The surface this nanobody covers is mostly helical, with a stretch of lysines, hydrophobic and small polar residues beside another rich in acidic side chains. It belongs to a core-binding (CB) domain-containing protein from Acidulodesulfobacterium.

Target sequence: MGKLLDFYKQHRRLFLAQKHQNTSKTQKFRDKAAIKFFSFCESQNLLHTDGIRKKEVVKDFFDTKEMSNKSDETRRKYFLVIREIYRRFFKINIGIEVLK

Starting nanobody: QVQLVESGGGLVQAGGSLRLSCAASGSIDNELSMGWYRQAPGKQRELVAAILYSGRANYADSVKGRFTISRDNAKNTVYLQMNSLKPGDTAVYYCNLALFGGGELYDYWGQGTQVTVSS

Folding the sequences together gives this model.
Amino acid sequence: MGKLLDFYKQHRRLFLAQKHQNTSKTQKFRDKAAIKFFSFCESQNLLHTDGIRKKEVVKDFFDTKEMSNKSDETRRKYFLVIREIYRRFFKINIGIEVLK
Amino acid sequence: QVQLVESGGGLVQAGGSLRLSCAASGSIDNELSMGWYRQAPGKQRELVAAILYSGRANYADSVKGRFTISRDNAKNTVYLQMNSLKPGDTAVYYCNLALFGGGELYDYWGQGTQVTVSS
Repeated sequence: MGKLLDFYKQHRRLFLAQKHQNTSKTQKFRDKAAIKFFSFCESQNLLHTDGIRKKEVVKDFFDTKEMSNKSDETRRKYFLVIREIYRRFFKINIGIEVLK
Repeated sequence: QVQLVESGGGLVQAGGSLRLSCAASGSIDNELSMGWYRQAPGKQRELVAAILYSGRANYADSVKGRFTISRDNAKNTVYLQMNSLKPGDTAVYYCNLALFGGGELYDYWGQGTQVTVSS
């Protein structure tokens, strides 16, 4: 039971509640992407939000075997979700450079 | 379905070296990381080292400079080179593979290999 996944689940409704901008398929993707990112963070023993404020965590996520197997288009979709996570929850803007 | 096969443990004198190996097989395309944990009697299991598919590694403070994790992606095998061993390194060492499947984080563990460092 990881504290970061619990944190996301407590805020999930607000993160996913964007009417008129997103389809249910888009919301399913955003939820899956968030859970995958926080699951990665927990696999790295980043059990508190302080550890994930560093941009290096996002670069590491994209360097996993799971994410290395994704197309450039899919990786960009994940980046957009993760950027939104950082902006909303941590007030940090991350740039596209984390992809490469 | 993931299998992890560990090897390389044993008894060694303080100051000596050991190399652990862990070969992974099965459905591992969705791997997030691999690594090594250890557990001494009466203590909690603790991270020793973790490594990403890219080769990027991180280490517990207690082993930095003495232990090196590496991987051979063609063989799906990770290695832990343990140098300058101390009695405090005595523990059962477990290989770990974290993956994301079916919308969840899964941890897979080897059966453990004993490392004993005598003074």

All structures and binding effects here come from computation, not experiment. Numbering runs sequentially along each chain, without an antibody scheme. Substitutions are always in the binder, and each design is compared with the baseline, the best design so far, initially the starting nanobody.

What does D29G+S33L do in CDR1? It is predicted to diminish binding sharply, leaving no reliable pose. D29 forms a salt bridge with target K65, and S33 a hydrogen bond with target Q44. Neither new side chain can do the same, though their effects cannot be separated.

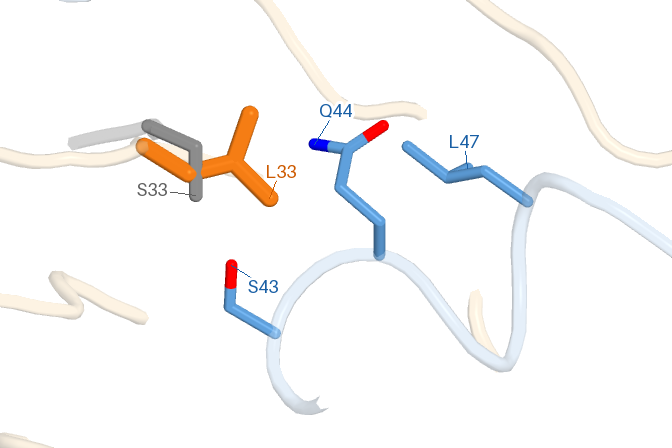
S33L beside target S43, Q44 and L47, with the old side chain gray, the new one orange and target residues blue. Throughout, dashed lines are the polar contacts of just the one model drawn; the discussion ignores those that don't recur across predictions.

How does F100W fare in CDR3? Predicted binding diminishes. F100 lies against target K32, I35, K36 and S39, where lysine stems can offer a nonpolar surface. Tryptophan may fit there less well, but its pose is too uncertain to tell.

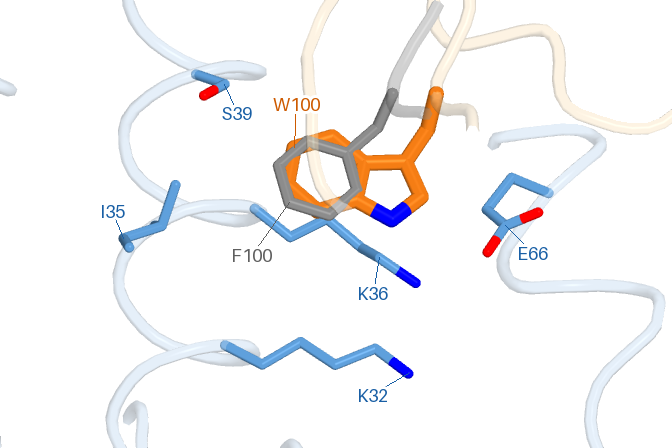
F100W with target K32, I35, K36, S39 and E66.

What follows from R56P in CDR2? The model predicts greatly diminished binding and cannot place the binder with confidence. Proline removes the salt bridge from R56 to target D60 and may also constrain the backbone.

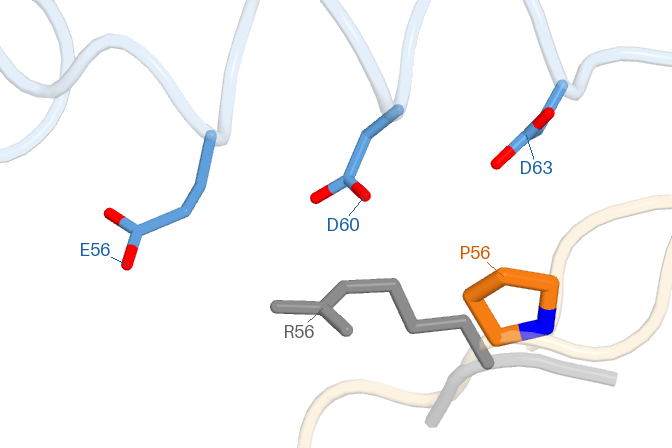
R56P with target E56, D60 and D63.

What about N30H in CDR1? This substitution is predicted to boost binding. N30 only rests against target E66, whereas histidine also hydrogen-bonds to it, a plausible source of the gain. This design becomes the baseline.

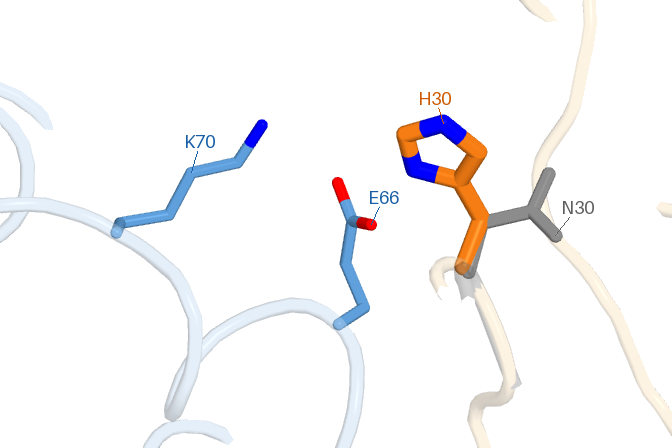
N30H with target E66 and K70.

What happens with A98L in CDR3? Binding is expected to diminish. Alanine only grazes target S43, while leucine reaches target S39. Binder L32 trades target S39 and F40 for K36, and binder S54 loses target D63, suggesting that the extra bulk disturbs existing packing.

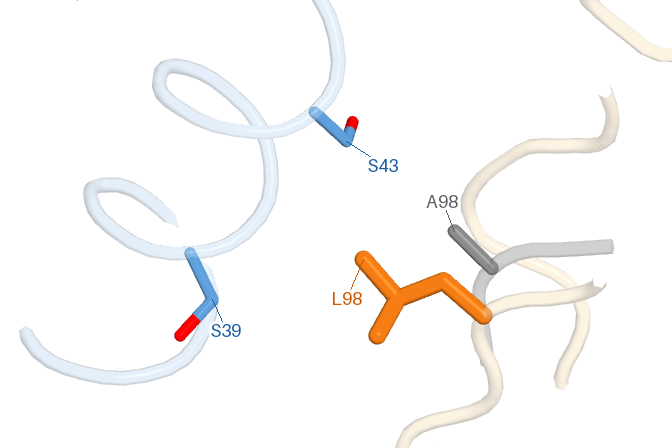
A98L with target S39 and S43.

How does D29R+L32D compare? It is predicted to diminish binding severely, and no dependable pose emerges. In this baseline, D29 makes a backbone hydrogen bond with target N69, and L32 nestles against target S39, F40 and E66. Reversing one charge could be costly, as could placing an acid beside a phenyl ring and a glutamate.

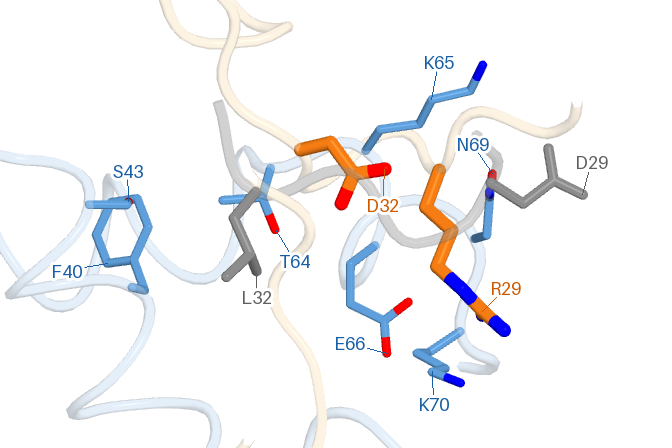
L32D and D29R laid onto the earlier pose, with target F40, K65, E66 and N69.

What comes of R56K+F100W? The pair diminishes predicted binding. Lysine keeps the salt bridge to target D60 and adds one to target E56, but tryptophan lacks phenylalanine's contact with target K32, and binder L32 leaves target S39. F100W was unfavorable alone earlier, so lysine need not be at fault.

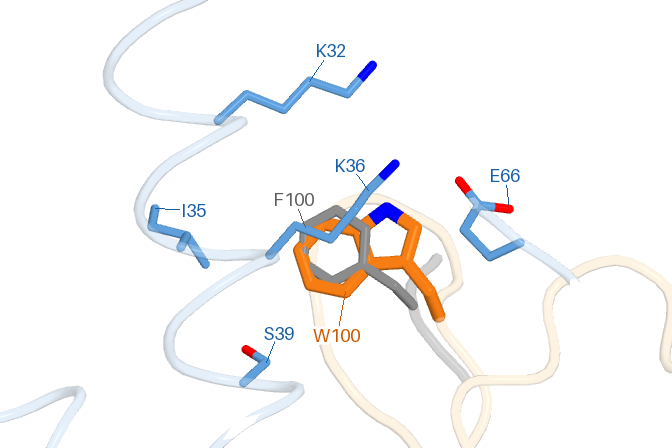
F100W near target K32, I35, K36 and S39.

Where does L105Q in CDR3 lead? It is predicted to diminish binding. Both leucine and glutamine lie against target S39, and binder R56 adds packing with target D60, so the contacts do not explain the loss.

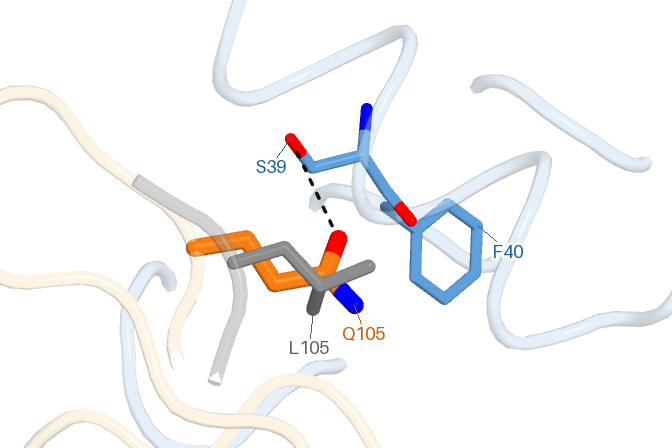
L105Q with target S39 and F40.

And L52I+L105Q? Together they are predicted to boost binding substantially. In CDR2, isoleucine keeps leucine's contacts with target F40 and D60 and adds D63, while Q105 stays against target S39. Only L52I distinguishes this design from the previous one, so it earns the credit in this setting, perhaps because its branched shape fits better. Both substitutions enter the baseline.

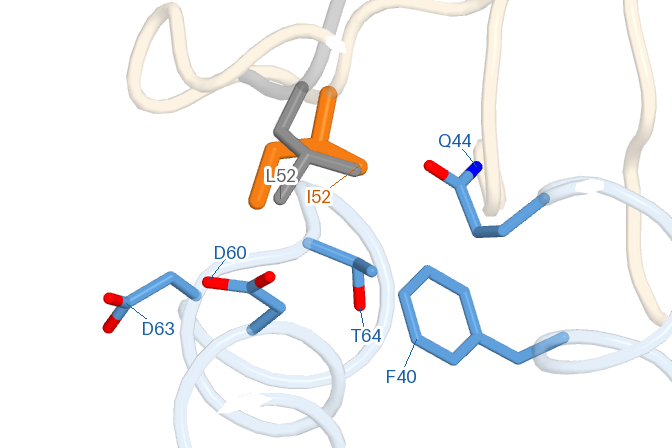
L52I with target F40, Q44, D60, D63 and T64.

What is the effect of H30N+I52Y? Computed binding diminishes. Asparagine gives up the hydrogen bond to target E66, and tyrosine gains one to target D60 but loses target F40. The binder shifts, forming hydrogen bonds from S54 to target D63 while losing CDR1 backbone bonds to target E66 and N69. The new polar contacts apparently do not compensate.

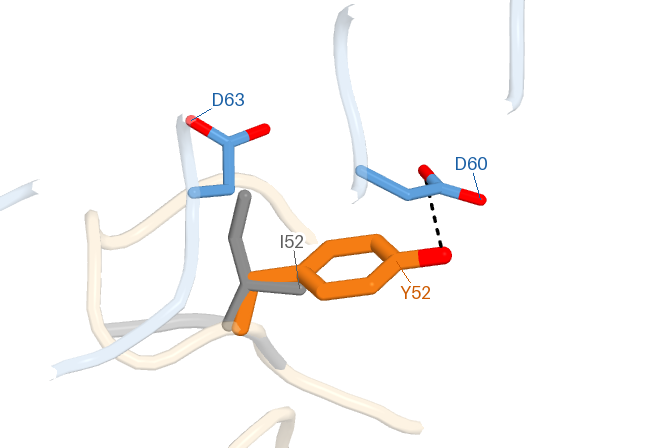
I52Y with target D60 and D63, the old binder laid onto the new pose.

How about R56Y+G103L? A steep drop in binding is predicted, with no trustworthy pose. Tyrosine cannot replace the salt bridge from R56 to target D60, and leucine adds bulk where CDR3 glycine just brushes target I35. Either could be responsible.

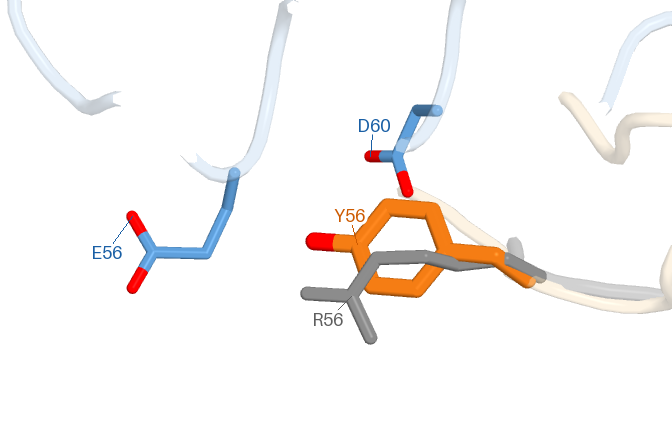
R56Y with target E56 and D60.

What does H30N do alone? Predicted binding is essentially unchanged. Asparagine scarcely reaches target E66, but binder D29 regains its salt bridge with target K65, possibly offsetting the lost hydrogen bond. Histidine's advantage thus seems to depend on context, and I52Y is the likelier cause of the loss with H30N+I52Y. The baseline keeps H30.

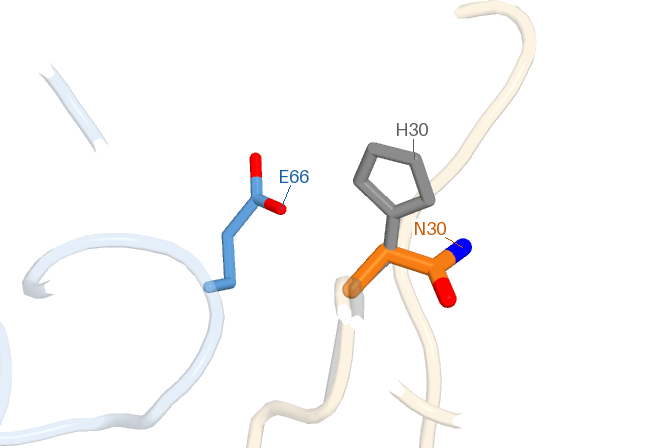
H30N with target E66.

What results from Y53N+Q105L? The design is predicted to diminish binding markedly. In CDR2, Y53 covers target T64 and K65, whereas asparagine touches only K65. Leucine at 105 still meets target S39. The pose moves, breaking hydrogen bonds from binder D29 to target N69 and binder S33 to target Q44, so the ring may help seat the binder.

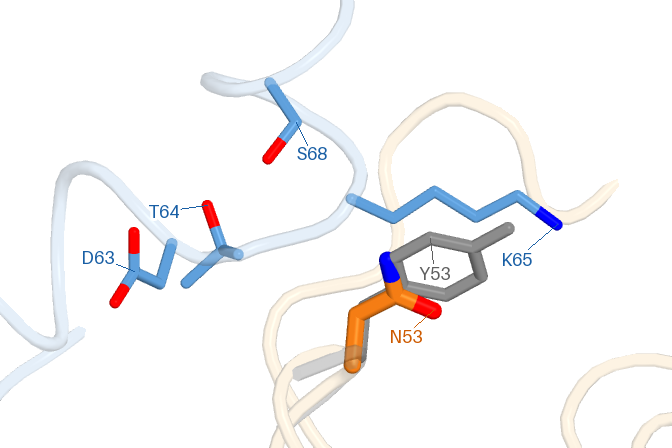
Y53N with target D63, T64, K65 and S68.

How does Y53Q+F100E turn out? Modelled binding diminishes greatly, and the binder's position is unresolved. Both rings are gone, one from target T64 and K65, the other from the patch around target I35. Glutamate might seem to suit nearby target K32 and K36, but any attraction does not rescue this pair.

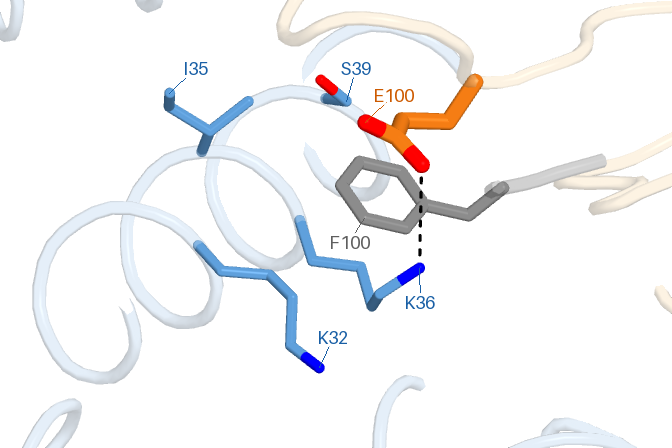
F100E with target K32, I35, K36 and S39.

What changes with A98F? It is predicted to diminish binding considerably. Unlike alanine, the ring presses against target S39 and S43, and binder L32 and Q105 both lose target S39. As with leucine here, a larger residue seems to displace its neighbors despite making contacts of its own.

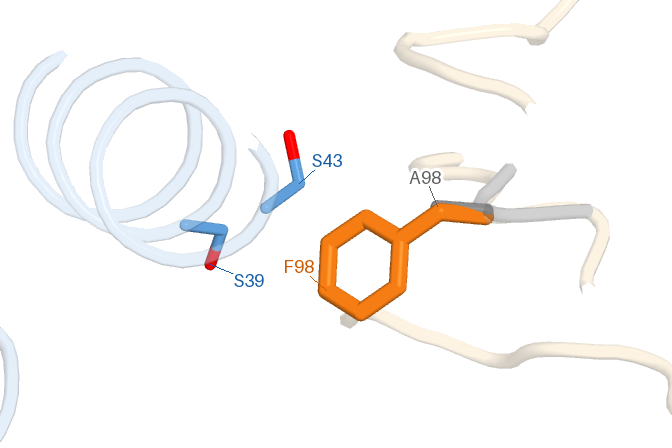
A98F with target S39 and S43.

What does L32M+S33T bring? Binding is predicted to diminish. Methionine retains target F40 and E66 but exchanges S39 for K36 and F61. Threonine preserves serine's hydrogen bond to target Q44 and adds one to target S43. The broader set of contacts does not amount to an improvement.

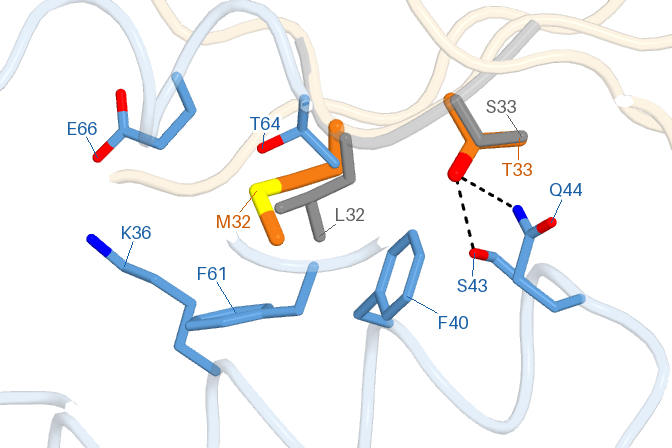
L32M and S33T with target K36, F40, S43, Q44, F61 and E66.

And L32M by itself? The expected result is strongly diminished binding. Methionine makes the same exchange, and binder F100 also loses target S39. The longer, more flexible chain may fit less well than leucine. S33T appears to soften that loss, although it is never tested alone.

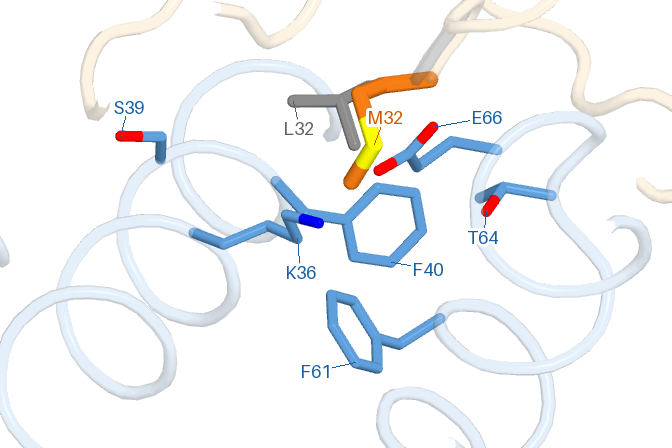
L32M with target K36, S39, F40, F61 and E66.

How does A50S+Y53I perform in CDR2? It is predicted to diminish binding by a wide margin. Serine, like alanine, only skims target S43 and Q44, and isoleucine keeps tyrosine's partners, target T64 and K65. Elsewhere, binder S33 switches its hydrogen bond from target Q44 to S43, binder L32 loses target S39, and binder S54 loses target D63. Either substitution could drive these changes.

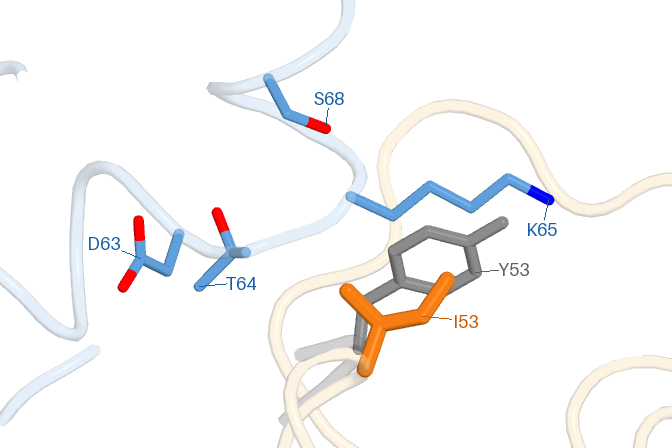
Y53I with target D63, T64, K65 and S68.

What happens with L32Y? Predicted binding diminishes drastically, without a credible pose. Tyrosine is probably too large for the space leucine fills among target S39, F40 and E66.

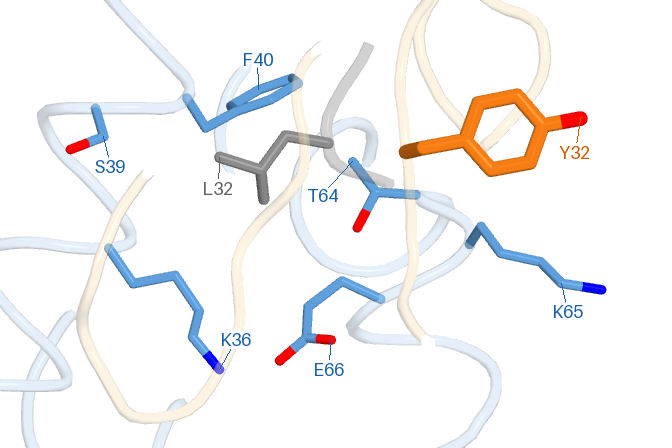
L32Y laid onto the earlier pose, with target K36, S39, F40 and E66.

The best design overall carries N30H+L52I+L105Q. It is predicted to bind much better than the starting nanobody, with moderate confidence in the modelled interface.

Final nanobody: QVQLVESGGGLVQAGGSLRLSCAASGSIDHELSMGWYRQAPGKQRELVAAIIYSGRANYADSVKGRFTISRDNAKNTVYLQMNSLKPGDTAVYYCNLALFGGGEQYDYWGQGTQVTVSS

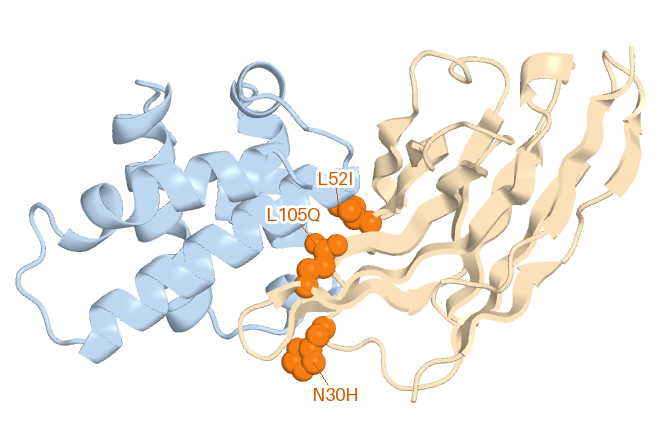
The final complex, with the target pale blue, the binder pale orange and side chains that differ from the start as orange spheres.

For this target, the predictions favor branched aliphatic residues against target F40: leucine at binder position 32 and isoleucine at 52. Aromatic rings flank them, with binder F100 over the patch around target I35 and binder Y53 along target T64 and K65, although Y53 is only ever replaced alongside another substitution.

The favored polar arrangement has a positive charge at binder position 56 facing target D60, and a small hydroxyl at 33 that, like binder N58, hydrogen-bonds to target Q44. Binder D29 and E31 make backbone hydrogen bonds with target N69 and E66. Histidine at 30 suits target E66 but is dispensable in the final design, and glutamine at 105 has no demonstrated benefit of its own.

The predictions argue against enlarging binder A98 or F100, replacing L32, or removing the charge at 56. Added contacts are a poor guide when they come at the expense of existing packing around target S39 and F40.